Mutating a minibinder against a GAF domain-containing protein

The target is a GAF domain-containing protein from leotiomyceta, possibly a single domain of it, with this sequence: MVHADASNFADGITKEDAYEQVLWQAEGLITDQRNWVCNLSNAASLLWHAYKSLESPSKDVNWAGFYVLDKSSQDPQLILGPFQGKVACQTIKFGKGVCGAAAATQETQLVRDVEEFPGHIACDGDSKSEIVVPIVVAQDDGSKKLVAIIDIDCAELNGFDEVDKAHLEQLAALLAKSCDW

The starting design is a 75-residue minibinder: MIEAKLVLIAAGYSLLSDKQRKIAWPAHKRVKRDGSLSAKSEQDLRLIALWLAERNRDHRAKYRLFMARYPGDDQ

A model of the two together, with the target as the first chain:
């Protein structure tokens, strides 16, 4: 007997439908759950299996997960949060690398070729493209606070495009409002 | 509400059989597009939500919270 054990996603699913399913499942899982460790862990798993259900280059995602604001650090930095993939950099300084740029600017970094990104820091030498989406929460004074980032790496060029950006920004907004940070 | 059942199903989607997913996914897309379902589809979703609640403690807890919040939906 052969089992389809690797994915919750249908064979031949489009990227758009895979993301719609990710968002739908995430909404269900985070309902009445505010713990960010729980919610980010589930989100990382959903993202990982979504990409692994798609064709190359999306199938060649080799890391999907989160970095979170390091509350124990004197200097602005992120610390490794929930993820799928190989072990990675444990800390990331604001402004350093693709992840640090997303944190410092609070804007999505869509990088089709990491070798063309000035100051790229390779946590995994096999990564060729990357998308990083900031998770920000509104403060009482109207400012925004960076609490985490979504980071996804791909072993092929052009792993990510505007479809990834749009849907990951929706996921970031969902997580921002649904977790206690 | 139909949406409450879909939230419960979304939380347990990874536990569904392939047959149940082939019911639940199109139903989700129809509700998102049209805001409604046929009576048969709505009944199918109710049975899936109950099936999840019977198999898993966490889903049973969510089911009870949703039914207390939306008391007409378990009819």
């Amino acid at each position: 007997m052969v089992h389809a054990d690797a994915s919750n996603f249908a064979d031949g699913i489009t990227k758009e439908d895979a993301y719609e399913q990710v968002l739908w499942q995430a909404e269900g899982l985070i309902t009445d759950q505010r713990n960010w460790v729980c919610n980010l862990s589930n989100a990382a798993s959903l993202l990982w299996h979504a990409y692994k259900s798609l064709e190359s280059p999306s199938k060649d995602v080799n890391w999907a997960g989160f970095y979170v604001l390091d509350k124990s650090s004197q200097d602005p930095q992120l610390i490794l949060g929930p993820f799928q993939g190989k072990v990675a950099c444990q800390t990331i300084k604001f402004g350093k690398g693709v992840c640090g740029a997303a944190a410092a600017t609070q804007e999505t970094q869509l990088v089709r070729d990491v070798e063309e990104f000035p100051g790229h820091i390779a946590c995994d030498g096999d990564s060729k493209s990357e998308i990083v989406v900031p998770i920000v929460v509104a403060q009482d004074d109207g400012s925004k606070k960076l609490v985490a980032i979504i980071d996804i790496d791909c072993a092929e060029l052009n792993g990510f495009d505007e479809v990834d950006k749009a849907h990951l920004e929706q996921l970031a907004a969902l997580l921002a409002k649904s977790c206690d940070w | 509400m139909i949406e409450a059942k879909l939230v419960l199903i979304a939380a347990g989607y990874s536990l569904l059989s392939d047959k149940q997913r082939k019911i639940a996914w199109p139903a989700h897309k129809r509700v998102k597009r049209d805001g409604s379902l046929s009576a048969k589809s709505e009944q199918d979703l109710r049975l899936i939500a109950l099936w999840l609640a019977e198999r898993n403690r966490d889903h049973r807890a969510k089911y009870r919270l949703f039914m207390a919040r939306y008391p007409g939906d378990d009819q």

All structures and effects on binding described here are computed predictions, not measurements.

Round 1 makes two mutations in the binder, A to G at position 10 and E to Q at position 42. The variant ranks level with the starting design, which remains the reference, meaning the best design so far. In the binder's first helix, A10 rests against the target's W24, whereas glycine only grazes W24 and Q25. Position 42, in the third helix, makes no lasting contact in either form. The alanine methyl group therefore seems dispensable here.

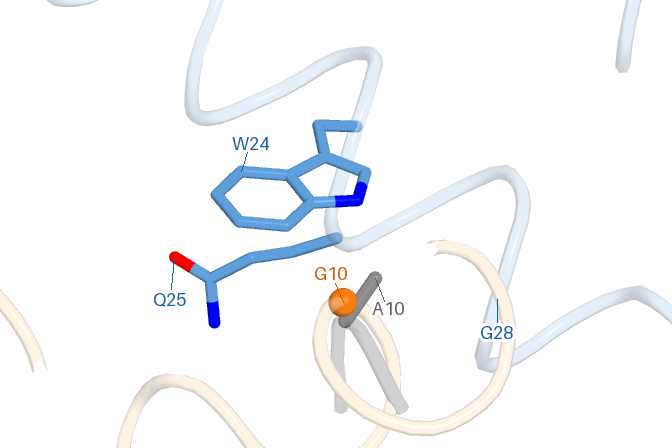
A to G at binder position 10 is shown near target W24, Q25 and G28, with the old side chain in gray, the new one in orange and target residues in blue. These views use one predicted model apiece and draw its polar contacts as dashes; a bond that most other predictions lack is treated as absent in the text.

Round 2 changes L to R at position 65, and the design ranks higher. Leucine, in the fourth helix, hardly reaches the target's loop residue D32 and has no charge to offer it. Arginine is longer and positive, and it forms a salt bridge with that aspartate. Nearby, binder K62 gains a hydrogen bond to the backbone of target G28. The improvement belongs to this single mutation, probably through the new charge pair, and R65 enters the reference.

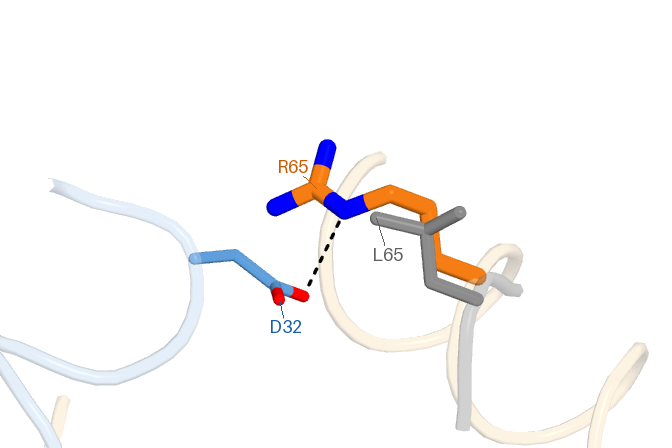
L to R at binder position 65 is shown with target D32.

Round 3 combines A to L at position 11, R to Q at position 21 and A to T at position 24. This variant ranks far lower. It has no reliably predicted placement on the target, so only the old contacts can guide us. Binder A11 lies against target G28, while in the second helix R21 brushes target N8 and A24 brushes target W24. An alanine facing a glycine suggests a close approach with little room for leucine, but any of the three mutations could be responsible.

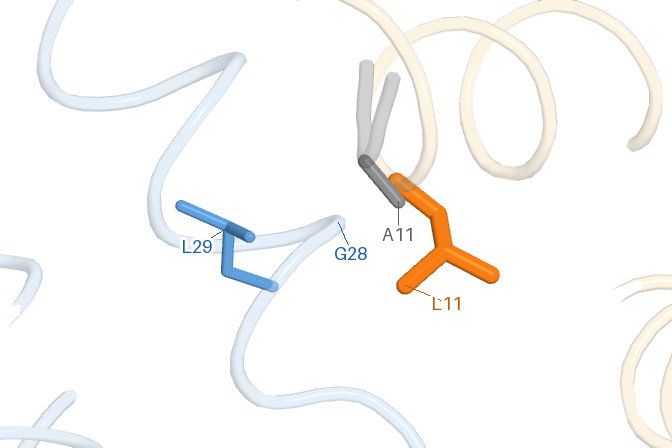
A to L at binder position 11 is shown with target G28 and L29.

Round 4 tries S to D at position 14, A to R at position 24 and K to Q at position 32. Again the result ranks far below the reference, and the complex cannot be modelled with confidence. Binder S14 had lightly touched target A4, D5, N8 and Q25, so aspartate may bring an unwelcome negative charge near D5. Arginine may crowd the space beside target W24, and glutamine cannot keep the salt bridge from binder K32 to target E20. These possibilities cannot be separated.

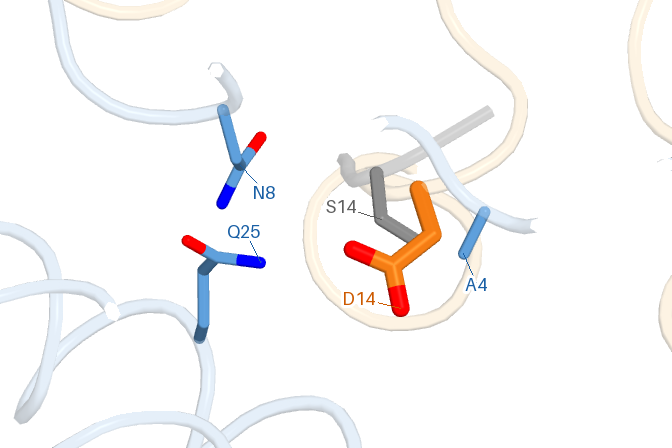
S to D at binder position 14 is shown with target A4, N8 and Q25, with the variant laid onto the earlier design's pose.

Round 5 brings R to N at position 55 and G to D at position 72, and the pair ranks higher. Neither position, one in the third helix and one in a loop, holds a contact with the target before or after. Elsewhere, binder S14 gains a hydrogen bond to target Q25, and binder L6 loses its packing against target W24. The contacts do not readily explain the gain. Both mutations join the reference.

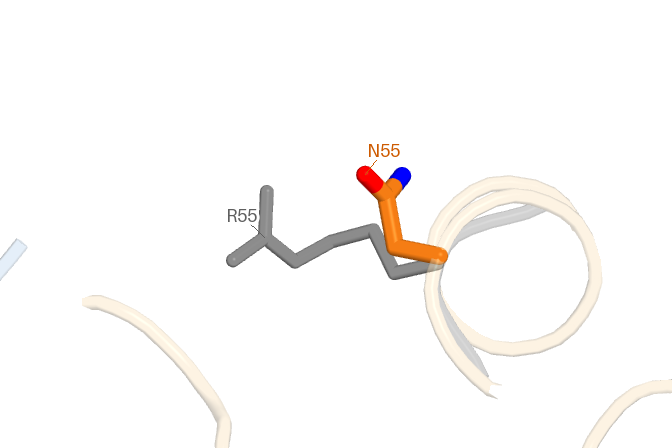
R to N at binder position 55 is shown, with no target residue close enough to draw.

In round 6, A to F at position 11 accompanies R to E at position 21. The design ranks much lower and finds no dependable binding geometry. Phenylalanine puts a large ring where alanine met target G28, and glutamate reverses the charge of a residue that only skimmed target N8. Crowding at position 11 would explain both this round and round 3, although binder R21 is also replaced each time.

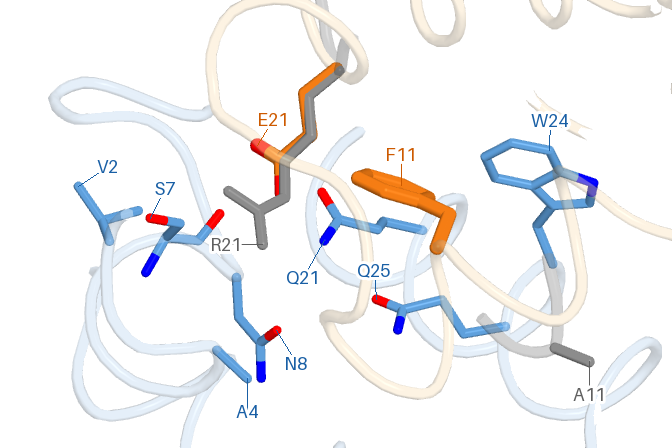
A to F at binder position 11 and R to E at position 21 are shown with target V2, A4, S7, N8, Q21, W24 and Q25, with the variant laid onto the earlier design's pose.

Round 7 takes A to G at position 10, H to L at position 28 and K to R at position 29. Together they rank lower than the reference. Glycine again makes only glancing contact. In the second helix, H28 both leans on target W24 and hydrogen bonds to it, whereas leucine can only pack. R29 keeps lysine's salt bridge to target D17 and also reaches E20. Binder L6 gains a backbone hydrogen bond to W24, and binder S14 loses its bond to Q25. Since glycine was tolerated in round 1 and arginine preserves the charge, losing the histidine is a plausible cause, though an unproven one.

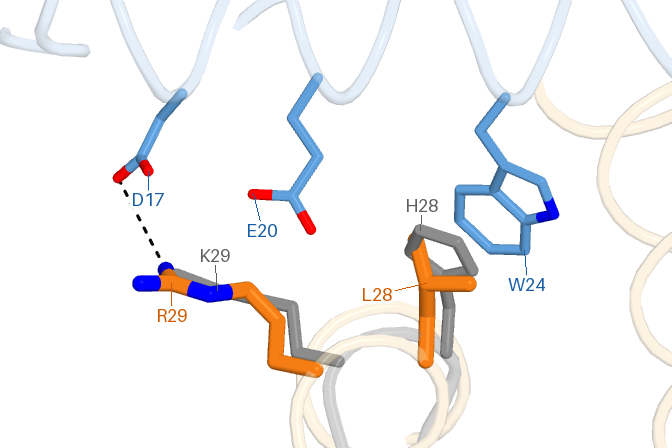
K to R at binder position 29 and H to L at position 28 are shown with target D17, E20 and W24.

Round 8 pairs K to E at position 19 with R to K at position 30. The rank is essentially unchanged, and the reference stays. Both positions lie in the second helix, and neither engages the target with its old or new side chain. The hydrogen bond from binder S14 to target Q25 disappears, which suggests that it contributes little.

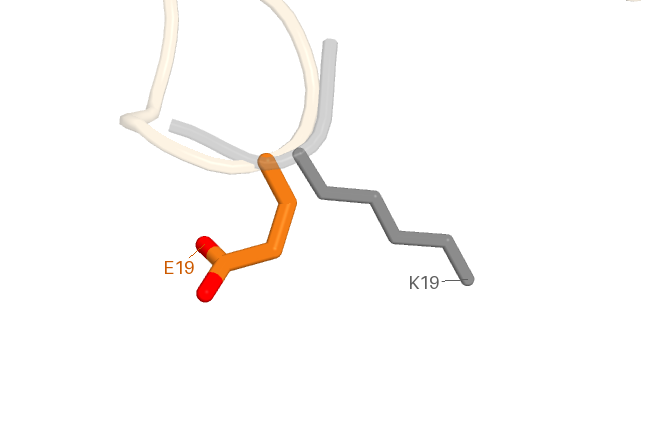
K to E at binder position 19 is shown, with no target residue within drawing range.

Round 9 introduces Y to N at position 13 and D to S at position 18. The variant falls far down the ranking, with no trustworthy model of the complex. Y13, in the first helix, had spread its ring across target Q21, W24 and Q25, whereas binder D18 had no steady partner. Asparagine is too small and polar to replace that aromatic surface, so losing the tyrosine is the likelier cause.

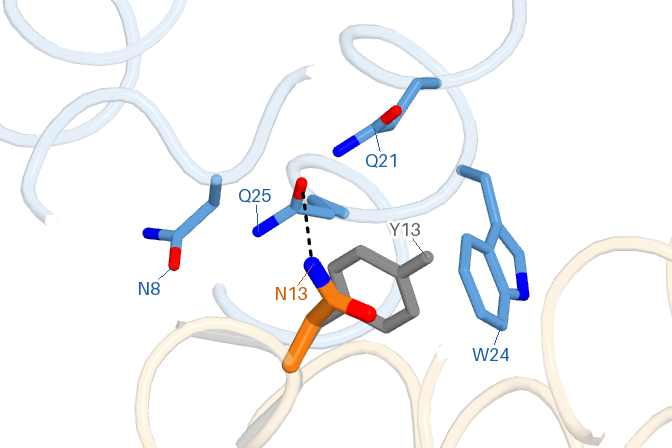
Y to N at binder position 13 is shown with target N8, Q21, W24 and Q25.

Round 10 makes D to V at position 18 and F to Y at position 66, and it ranks lower. Valine picks up a faint contact with target D5. In the fourth helix, F66 had packed against target T31, but tyrosine does not keep that contact. Binder L6 returns to target W24, and the bond from binder S14 to target Q25 is lost. The added hydroxyl may fit poorly, or D18 may matter indirectly, since both variants that replace it rank lower.

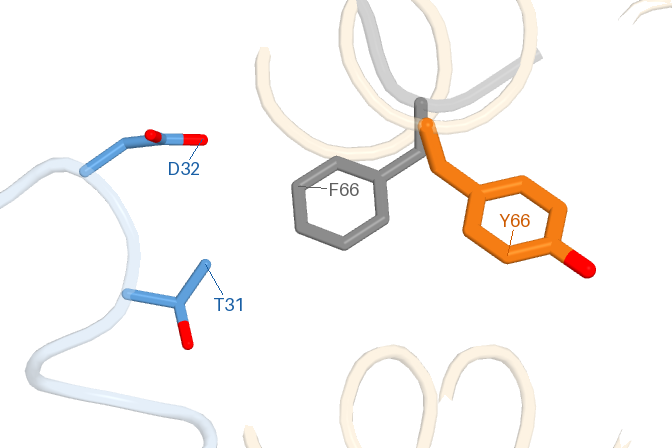
F to Y at binder position 66 is shown with target T31 and D32.

Round 11 combines S to Q at position 14, D to E at position 34 and H to F at position 59. This design ranks higher, and all three mutations are carried forward. S14 had packed on target A4 and hydrogen bonded to N8 and Q25, yet glutamine keeps no regular contact. Positions 34 and 59, in the second and fourth helices, stay clear of the target throughout.

The rest of the interface shifts. Binder L6 now packs against target W24 and hydrogen bonds to it through the backbone, and binder V7 moves from target T31 to E27. Binder I9 lets go of W24, and binder F66 lets go of T31. The first helix may be seated better, but no single mutation can take the credit.

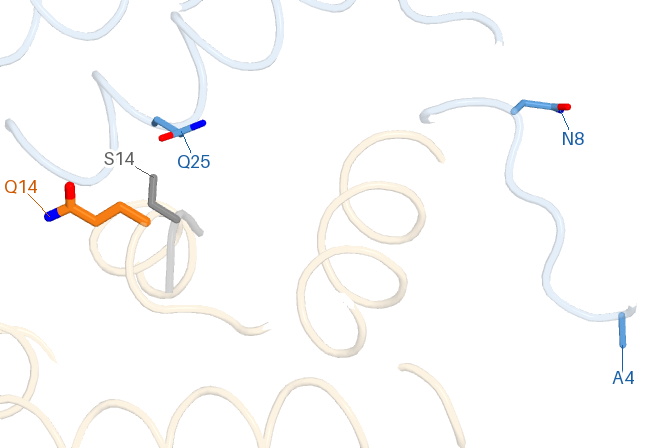
S to Q at binder position 14 is shown with target A4, N8 and Q25.

Round 12 tests K to E at position 19 alone. It ranks about the same as the reference and is not kept. Neither side chain settles against the target, so, as in round 8, the charge here appears to matter little.

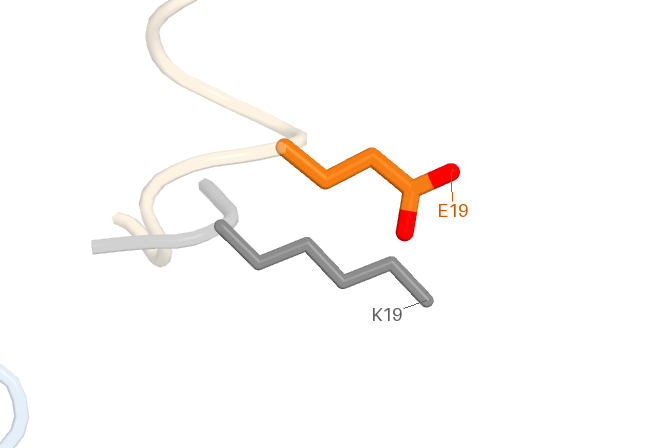
K to E at binder position 19 is shown without target residues, as none lies close enough.

Round 13 makes A to L at position 10 and K to R at position 62. The outcome is a far lower rank, with no credible predicted pose. Binder A10 had sat against target W24, where glycine is tolerated but leucine may not fit. K62, in the fourth helix, had donated hydrogen bonds to the backbone of target L29 and T31. Arginine keeps the charge, but its broad, flat tip may not suit a site that holds lysine's compact amine. Either mutation could account for the drop.

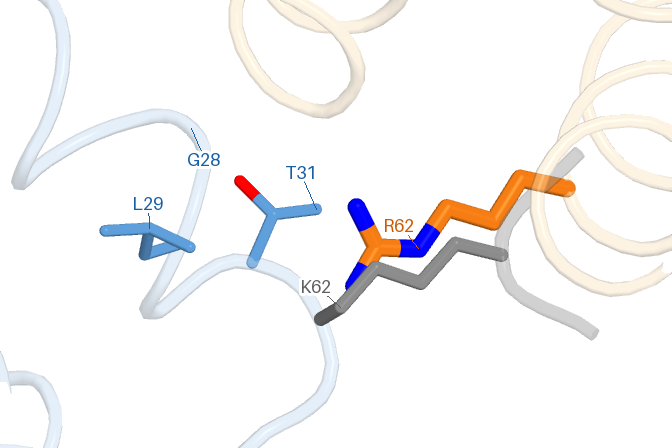
K to R at binder position 62 is shown with target G28, L29 and T31.

Round 14 changes K to R at position 5, A to Q at position 61 and A to E at position 68. The ranking hardly moves, and the reference stands. Position 5 is in the first helix and the others are in the fourth, but none has a persistent target contact before or after. They probably have room for these polar side chains.

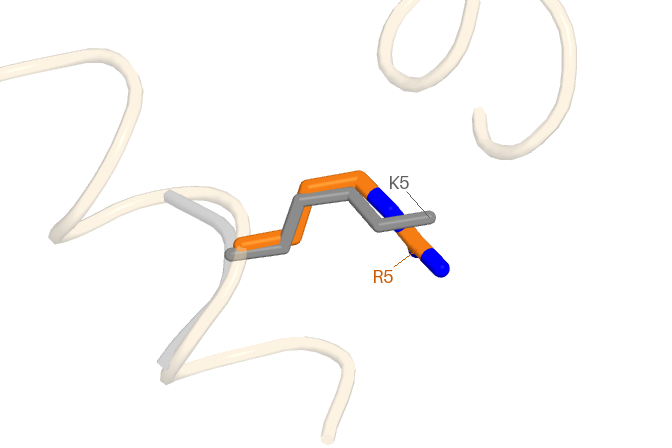
K to R at binder position 5 is shown with the old binder laid onto the new pose and no target residue near enough to draw.

Round 15 isolates A to Q at position 61, which ranks neither higher nor lower and is set aside. Glutamine, like alanine, finds no partner on the target. Being next in sequence to a contact residue such as binder K62 does not put a side chain in the interface.

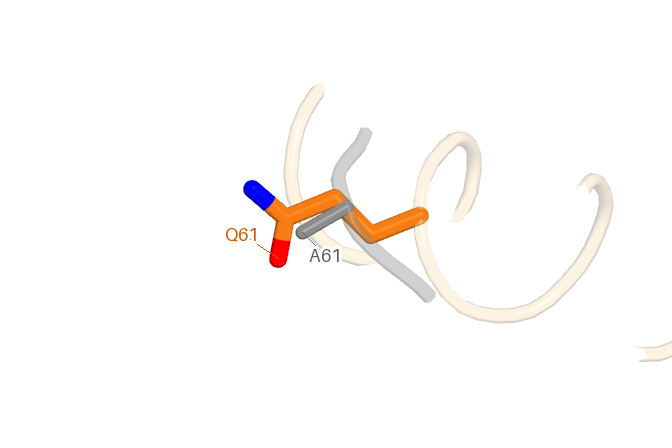
A to Q at binder position 61 is shown, with no target residue close enough to include.

The best design overall comes from round 11. It carries Q14, E34, N55, F59, R65 and D72, ranks far higher than the starting design, and has a confidently predicted interface. Its sequence is: MIEAKLVLIAAGYQLLSDKQRKIAWPAHKRVKREGSLSAKSEQDLRLIALWLAENNRDFRAKYRRFMARYPDDDQ

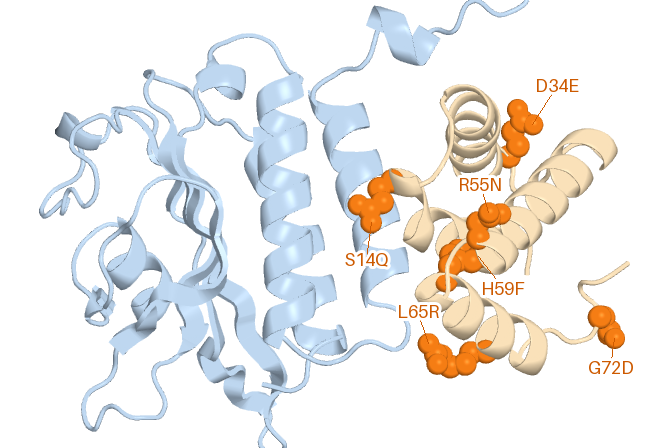
The whole final complex is shown with the target in pale blue, the binder in pale orange and the side chains that differ from the start as orange spheres.

The predictions favor a binder that surrounds the target's helical W24 with nonpolar and aromatic groups. Binder L6, A10, Y13, W25 and H28 all pack against it, with Y13 extending to target Q25 and W25 to target D17, E20 and Q21. H28 also hydrogen bonds to E20 and W24. Further along, binder V7 meets target E27, and the small A11 fits against target G28.

On either side of this patch, the predictions favor positive side chains. Binder K29 pairs with target D17, K32 with target E20, and R65 with target D32, the only improvement traced to a single mutation. Lysine at binder position 62 supplies hydrogen bonds to the backbone of target L29 and T31.

The predictions argue against bulk at binder positions 10, 11 and 24, and against giving up Y13, H28, K32 or K62, although each warning comes from mutations made together. Binder positions 19 and 61 appear tolerant of the polar replacements tried.